User: A tryptophan sits in a helix at the site this antibody Fv is designed to cover on YffB, a protein from Pseudomonadota.

Target: MSVTLYGIKNCSTMKKAFDWCEERGIEYAFHDYQKLGVPRERLVLWCQAVGWKTLVNTKGTTYRKLSPEQQEITTQSKAVALMLEYPSLIKRPVVEAEGQLLVGFDPALFASFVK

Starting Fv: VH: EVQLVESGGGLIQPGGSLRLSCVVSGFTSDFYVESWIRQAPGKGLEWVSVILLIRNINYADSVKGRFTISRDSSQNTLYLQMNSLRAEDTAVYYCARLTAGNIAWGQGTLVTVSS VL: DIQMTQSPSPLSASVGDRVTITCQASQDIYITLNWYQQKPGKAPKLLIHDATSLQAGVPSRFSGSGSGTDFTFTISSLQPEDIATYYCQQGDSNPWTFGGGTKVEIK

Computed backbone of the complex, before any changes:
Amino acid sequence: MSVTLYGIKNCSTMKKAFDWCEERGIEYAFHDYQKLGVPRERLVLWCQAVGWKTLVNTKGTTYRKLSPEQQEITTQSKAVALMLEYPSLIKRPVVEAEGQLLVGFDPALFASFVK
Amino acid sequence: EVQLVESGGGLIQPGGSLRLSCVVSGFTSDFYVESWIRQAPGKGLEWVSVILLIRNINYADSVKGRFTISRDSSQNTLYLQMNSLRAEDTAVYYCARLTAGNIAWGQGTLVTVSS
Amino acid sequence: DIQMTQSPSPLSASVGDRVTITCQASQDIYITLNWYQQKPGKAPKLLIHDATSLQAGVPSRFSGSGSGTDFTFTISSLQPEDIATYYCQQGDSNPWTFGGGTKVEIK
């Protein structure tokens, strides 16, 4: 099984995801946005799969620090542009496994997704 | 490398039904999206349907309520069930698989709707 | 749905000519625009993704430019094997939408 976690390393939600996998002997790759950048082409496909509203974190400090004009997100192209500029706007983790996609960390859902 | 092979096209009268199949081989673990695209004789390309996840399905307005896309993961086969066919549905139907920065197309299968 | 308006259609040119095809989106799609080549009886072939990025094996005479709503596809020196129909396609929002196509013919 091939599992890839996307996110920012120093994040409590990411740590929960890493620990969950490690406790169960699940091998995974980690794509650190700060080290490797946000993969734009993948981000577009993710938005098509789950919708940009599912991916954009509007409840965090990065979103709250945006200007009112930036906070007005009405298109996928604007959402993508913002997430490329501010990777912390992307909900964490984004998980790819077996050609499937999961956004966020919910232990029950994660367990059924990465079995 | 991903290969896609469509089948199930043919001649059908208006109001009839047909099911198209697309067998996909050369799997990868990368996230992917699958779609049906059609092309009427002498005309341009028209997106028909996309399946991003089993429950995340989108259709062009012209086919909503008549066409159903589905995927059998165990057989790695994509389907398009076409009901209530009309003359304007006459086209070559392509299946396609999208990954980041790439798209693989099948050879197409011809559907002719004529009385 | 995002409407894609492609021009010209058709286009007649001589071998060696510079060919320019334009594509306009009805809303801002940033750079999420692809260009395809289709020869008769064949499936479309992706030439350029994300407005400017050439696919592997695609000759350097093909190029793309633009962002937002206005995009340009160029063949710097038309070759006989470039006779085909060319399509733009936005991948920003579902459903995908295609331009109407530009059939490139020899004069």
């Amino acid at each position: 099984m091939s599992v890839t976690l996307y996110g920012i390393k120093n994040c409590s939600t990411m740590k929960k995801a890493f620990d969950w996998c490690e406790e169960r002997g699940i091998e995974y790759a980690f794509h650190d946005y700060q080290k490797l950048g946000v993969p734009r082409e993948r981000l577009v496909l993710w938005c098509q799969a789950v919708g940009w509203k599912t991916l954009v974190n509007t409840k965090g400090t990065t979103y709250r620090k945006l200007s009112p004009e930036q906070q007005e997100i009405t298109t996928q192209s604007k959402a993508v542009a913002l997430m490329l500029e501010y990777p912390s706007l992307i909900k964490r983790p984004v998980v790819e496994a077996e050609g499937q996609l999961l956004v966020g960390f919910d232990p029950a859902l994660f367990a059924s997704f990465v079995k | 490398e991903v290969q896609l092979v469509e089948s199930g096209g043919g001649l059908i009268q208006p109001g009839g039904s047909l099911r198209l199949s697309c067998v996909v081989s050369g799997f990868t673990s990368d996230f992917y999206v699958e779609s049906w695209i059609r092309q009427a004789p002498g005309k341009g390309l028209e997106w028909v349907s996309v399946i991003l996840l089993i429950r995340n399905i989108n259709y062009a307005d012209s086919v909503k309520g008549r066409f159903t896309i589905s995927r059998d993961s165990s057989q790695n086969t994509l389907y398009l069930q076409m009901n209530s066919l009309r003359a304007e549905d006459t086209a070559v139907y392509y299946c396609a698989r999208l990954t980041a920065g790439n798209i693989a197309w099948g050879q197409g299968t011809l559907v002719t709707v004529s009385s | 749905d995002i409407q894609m308006t492609q021009s010209p259609s058709p286009l007649s040119a001589s071998v060696g000519d510079r060919v320019t095809i334009t594509c306009q989106a009805s809303q801002d799609i940033y750079i999420t625009l692809n260009w395809y080549q289709q020869k008769p009886g064949k499936a479309p072939k992706l030439l350029i993704h994300d407005a400017t990025s050439l696919q592997a094996g695609v000759p350097s005479r093909f190029s793309g430019s633009g962002s937002g709503t206005d995009f340009t596809f160029t063949i710097s020196s038309l070759q006989p094997e470039d006779i085909a129909t060319y399509y733009c396609q936005q991948g920003d929002s579902n459903p995908w939408t295609f331009g109407g196509g530009t059939k490139v013919e020899i004069k």

What surrounds it?

Model: Every structure and outcome here is computed; no binding was measured. Trp46 belongs to a helical stretch running from Arg40 to Val50, flanked by a hairpin from Glu96 to Leu101 and a patch around Ser77. H: and L: mark the binder's heavy and light chains, each numbered sequentially; unprefixed residues are the target's. Initially, H:Phe31 lies against Leu45, Trp46 and the hairpin, while L:Asp50 pairs with Arg40. Each candidate is compared with the baseline, the best design so far.

User: What does H:G101S do in CDR-H3?

Model: Predicted binding is about unchanged, so the baseline stays. The glycine's backbone hydrogen-bonds to Glu41, whereas serine makes no lasting contact. The pose shifts, and contacts gained and lost elsewhere may cancel out.

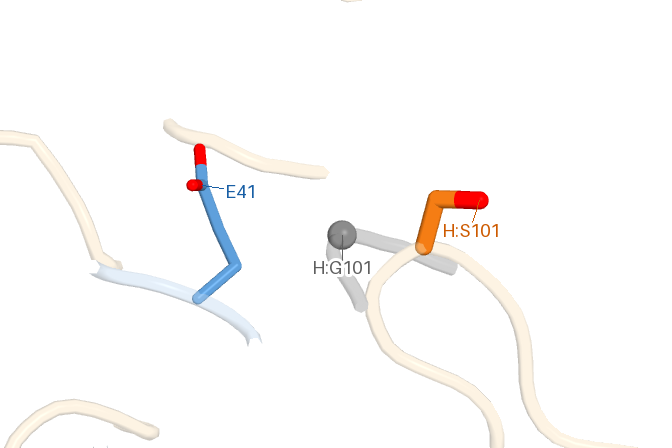
H:G101S near Glu41, with the old side chain gray, the new one orange and target residues blue. In every panel, a dashed line is a polar contact in that particular model; the discussion ignores those that don't recur across predictions.

User: And the framework substitution L:H49R?

Model: The prediction is essentially level, and histidine stays. Its hydrogen bond to Glu41 becomes a salt bridge, but the cost of shedding water from two charges may offset their attraction.

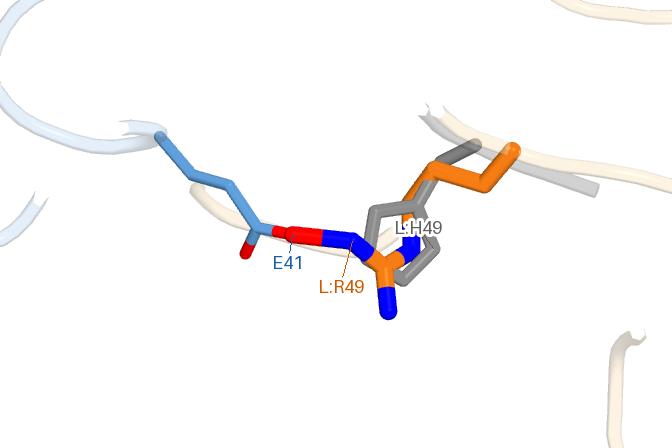
L:H49R beside Glu41.

User: What about L:Y30D in CDR-L1?

Model: It is a predicted gain and becomes the baseline. Tyrosine rests against Arg40; in a shifted pose, aspartate meets Thr75 and Ser77 and hydrogen-bonds to the serine. A short carboxylate plausibly suits these small polar residues, though heavy-chain contacts rearrange too.

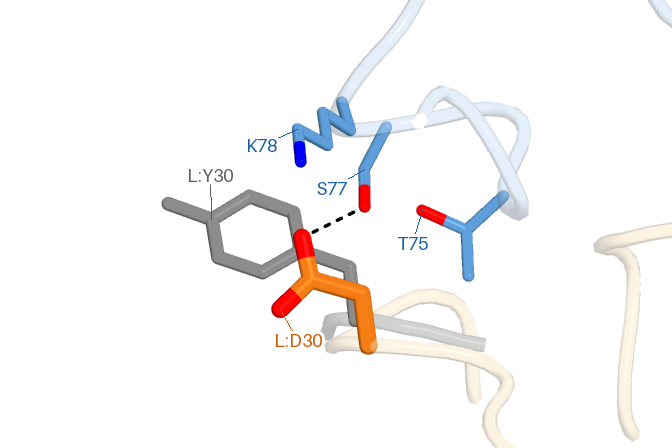
L:Y30D with Thr75, Ser77 and Lys78, the old binder overlaid on the new pose.

User: How does H:L98Q fare in CDR-H3?

Model: It comes out ahead in the prediction and is kept. Both side chains only graze Leu45 and Gln48, so local contacts don't explain the gain. Elsewhere, L:Asp30 now reaches Lys78.

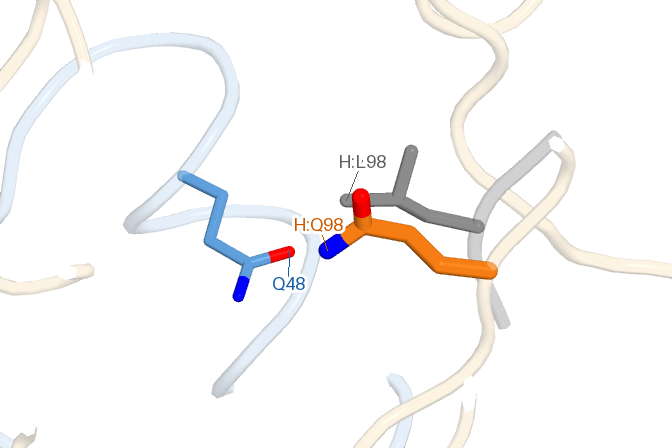
H:L98Q near Gln48.

User: What happens with L:T32Q in CDR-L1?

Model: This candidate is predicted to bind much worse and is dropped. Threonine merely brushes Ser77, while the longer glutamine reaches Val44 and hydrogen-bonds to Gln48. However, the pose moves, and H:Leu53 and H:Ile54 lose their hold on Gly99, which may outweigh the new bond.

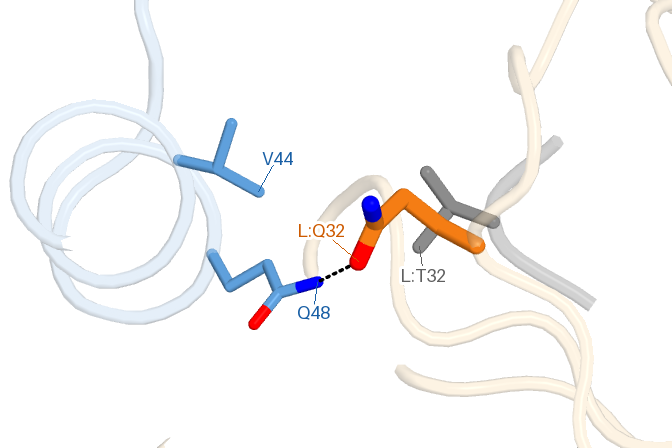
L:T32Q with Val44 and Gln48, the old binder overlaid on the new pose.

User: What about H:L53A in CDR-H2?

Model: That is a predicted loss, so leucine stays. It covers Gly99, Gln100 and Leu101, whereas alanine reaches only Gln100. Backbone hydrogen bonds from H:Ile54 and H:Arg55 to Gly99 also vanish, suggesting that leucine seats the loop against the hairpin.

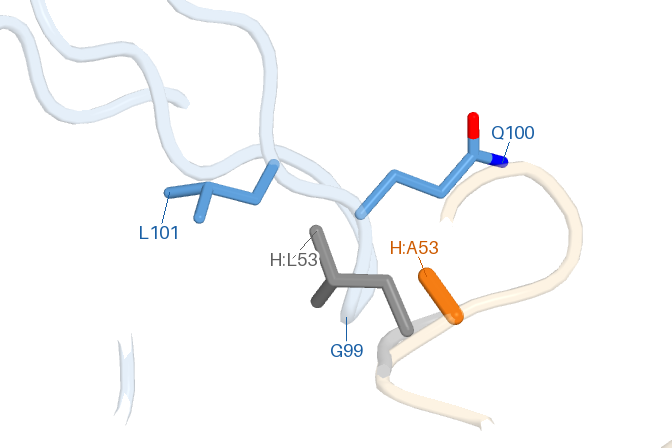
H:L53A with Gly99, Gln100 and Leu101, the old binder overlaid on the new pose.

User: And H:T99S in CDR-H3?

Model: It comes out behind in the prediction and is set aside. Either residue hardly meets Leu45, but neighbouring H:Ala100 loses Glu41 and Val44, and H:Asn56 loses its packing against Leu101. Threonine's branched side chain may help shape CDR-H3.

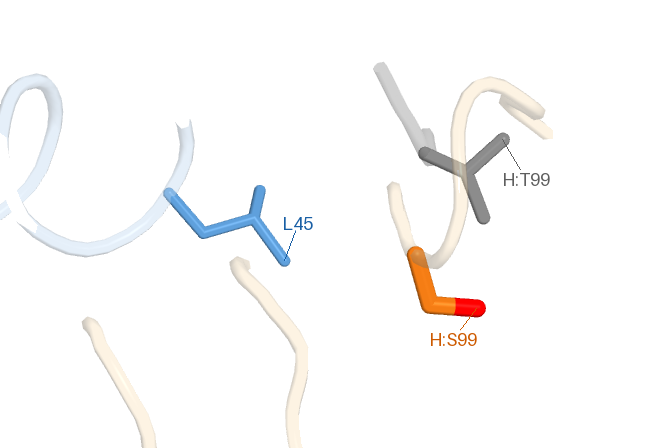
H:T99S near Leu45.

User: What does H:V33I do in CDR-H1?

Model: The candidate is expected to be a stronger binder and becomes the baseline. Valine contacts Leu45; isoleucine keeps that contact and adds Gln48. The extra carbon probably fills space against the helix.

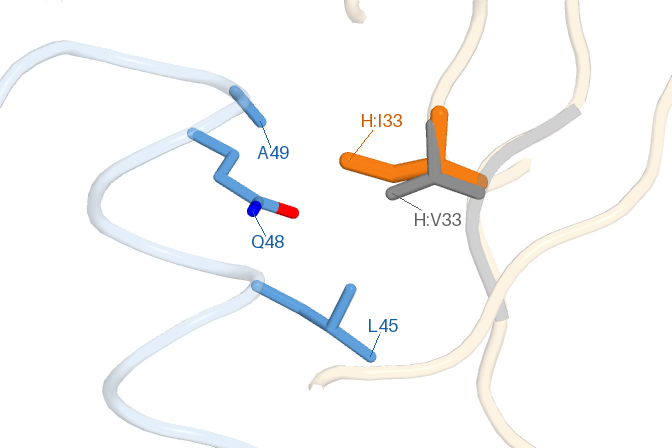
H:V33I with Leu45, Gln48 and Ala49.

User: What if CDR-H2 takes H:L52I, H:L53F, H:I54L and H:N56S together?

Model: The predicted loss is large, and none is kept. H:Ile52 retains Ala49 but loses Leu101, and H:Phe53 holds only Gln100. H:Leu54 and H:Ser56 make no stable contact, giving up hydrogen bonds to the backbone of Gly99 and Leu101. The loop seems to loosen from the hairpin, though no single substitution can be blamed.

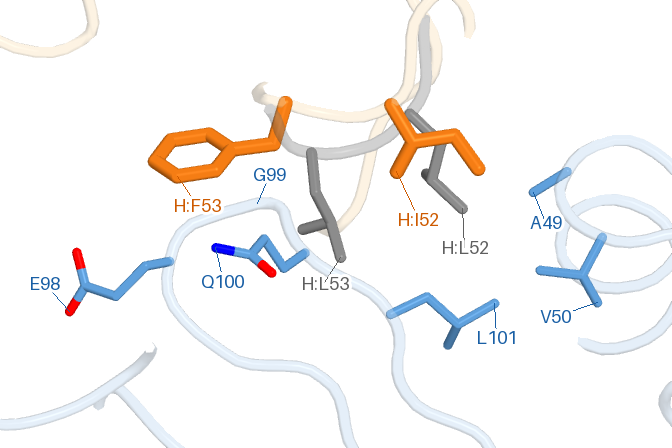
H:L52I and H:L53F with Ala49 and the Glu98–Leu101 stretch, the old binder overlaid on the new pose.

User: How does H:L53A fare now that H:Ile33 is present?

Model: It is again predicted to bind worse and is discarded. Alanine only skims Leu101, and the same backbone bonds to Gly99 disappear. Extra packing on the helix apparently cannot replace leucine's grip on the hairpin.

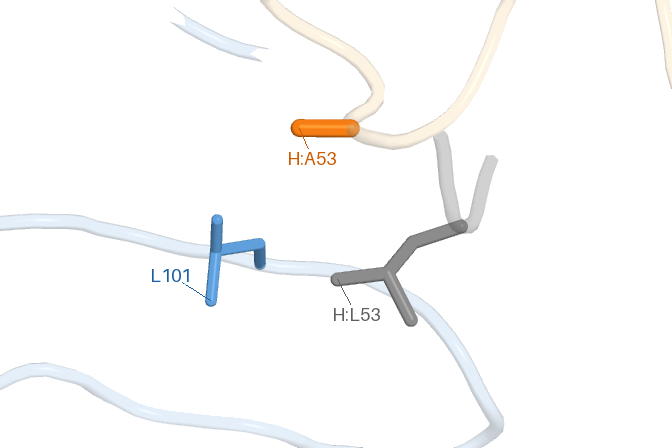
H:L53A near Leu101, the old binder overlaid on the new pose.

User: And H:L53I?

Model: It falls far behind in the prediction, so leucine remains. Isoleucine keeps Gly99 and Gln100 but misses Leu101, and the loop's backbone bonds to Gly99 are lost. Since the two side chains are the same size, branching next to the backbone is the likely problem.

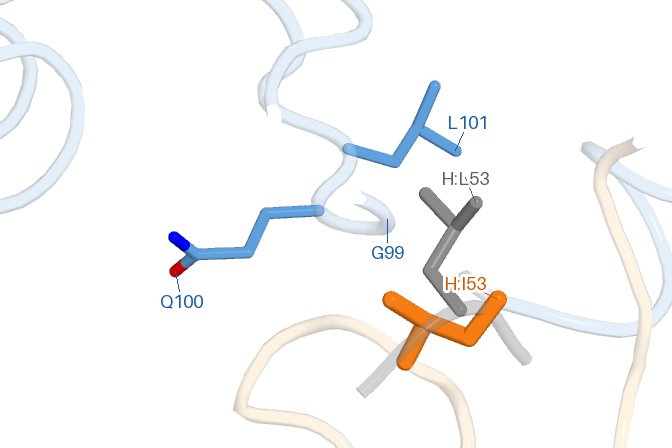
H:L53I with Gly99, Gln100 and Leu101.

User: What about L:I31S in CDR-L1?

Model: Expect a weaker binder; the baseline holds. Isoleucine lightly touches Ser77, while serine has no persistent contact, and L:Asp30 loses Lys78. The larger side chain may help position its neighbour.

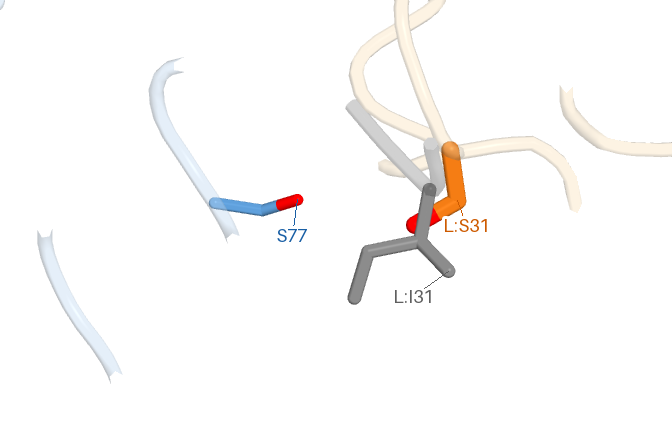
L:I31S near Ser77.

User: What does H:I33S do in CDR-H1?

Model: It brings a large predicted loss and is not kept. Serine gives up Gln48 and scarcely reaches Leu45. The pose shifts, and CDR-H2 loses bonds to the hairpin while CDR-L1 gains some to Arg40 and Ser77. With isoleucine ahead of valine and serine far behind, this position appears to need nonpolar bulk.

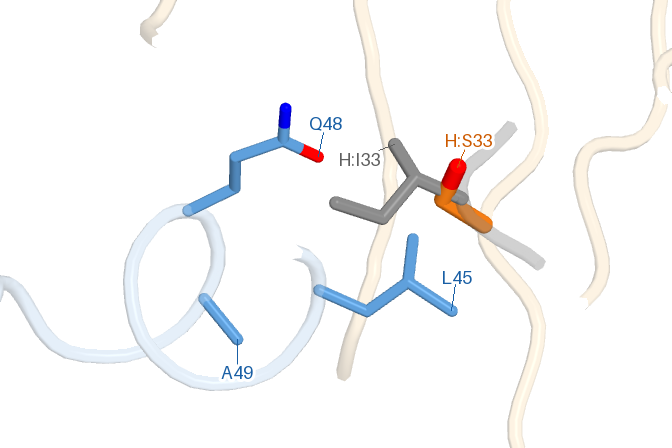
H:I33S with Leu45, Gln48 and Ala49.

User: And L:D30E in CDR-L1?

Model: This candidate is expected to be a much weaker binder, so aspartate stays. Glutamate forms a salt bridge with Arg40 but abandons Thr75, Ser77 and Lys78, and L:Asp28 loses its salt bridge to Lys78. The charge is the same, so length probably matters: like the original tyrosine, the longer side chain ends up at Arg40.

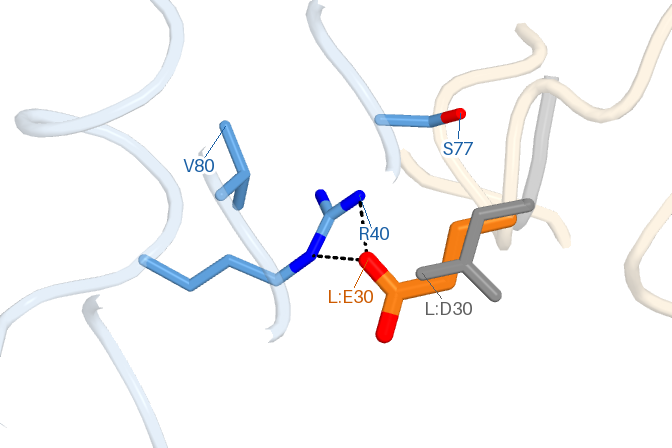
L:D30E with Arg40, Ser77 and Val80, the old binder overlaid on the new pose.

User: What about combining H:D30T in CDR-H1, L:T32Q in CDR-L1, and L:G91L and L:D92Q in CDR-L3?

Model: Together they are predicted to bind better, and all are carried forward in a shifted pose. H:Asp30 only grazes Arg42, whereas threonine hydrogen-bonds to Glu96, which aspartate would tend to repel, and pairs backbones with Gly99. L:Gln32 turns a faint contact with Gln76 into a hydrogen bond. L:Leu91 brushes Gln48 instead of Gln76, and L:Gln92 gives up Thr75 and Gln76. No substitution can take sole credit, and L:T32Q's earlier predicted loss suggests that its effect depends on context.

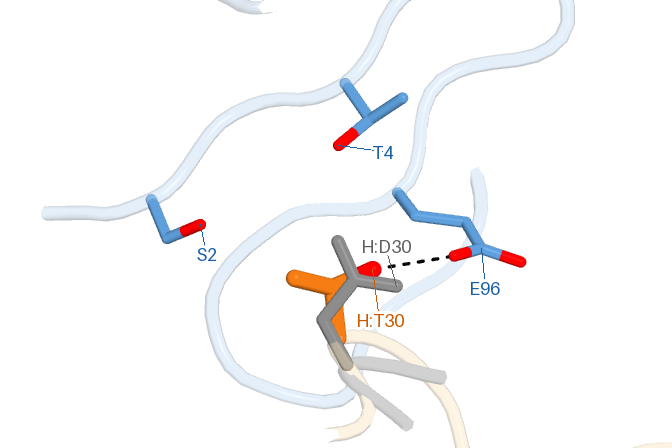
H:D30T with Ser2, Thr4 and Glu96, the old binder overlaid on the new pose.

User: Which design is best overall?

Model: That combination, built on L:Y30D, H:L98Q and H:V33I. It is predicted to bind far better than the start, with a confidently modelled interface.

Final Fv: VH: EVQLVESGGGLIQPGGSLRLSCVVSGFTSTFYIESWIRQAPGKGLEWVSVILLIRNINYADSVKGRFTISRDSSQNTLYLQMNSLRAEDTAVYYCARQTAGNIAWGQGTLVTVSS VL: DIQMTQSPSPLSASVGDRVTITCQASQDIDIQLNWYQQKPGKAPKLLIHDATSLQAGVPSRFSGSGSGTDFTFTISSLQPEDIATYYCQQLQSNPWTFGGGTKVEIK

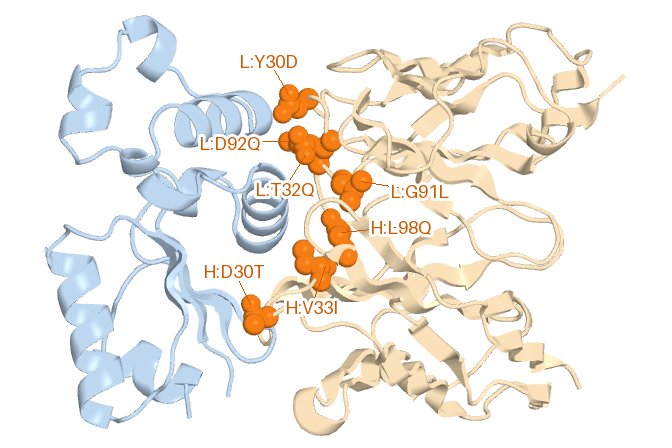
The final complex, with the target pale blue, the binder pale orange and side chains that differ from the start as orange spheres.

User: So what does this target want from a binder?

Model: The predictions favor nonpolar packing across the helix and hairpin. H:Ile33 covers Leu45, Gln48 and Ala49, and H:Leu53 meets Val50 and Leu101. H:Phe31 lies against Trp46 and its neighbours, though no substitution tests it.

Around that core, they favor well-placed polar groups, especially a short carboxylate at L:30 for Ser77. The best model also bonds H:Thr30 to Glu96, H:Gln98 to Gln48 and L:Gln32 to Gln76, with H:Thr30 and H:Ile54 using their backbones to hold the hairpin.

They disfavor shrinking H:Ile33, H:Thr99 or L:Ile31, exchanging H:Leu53 for alanine or isoleucine, and lengthening L:Asp30. An added salt bridge is not enough in itself: neither L:H49R nor L:D30E brings a predicted gain.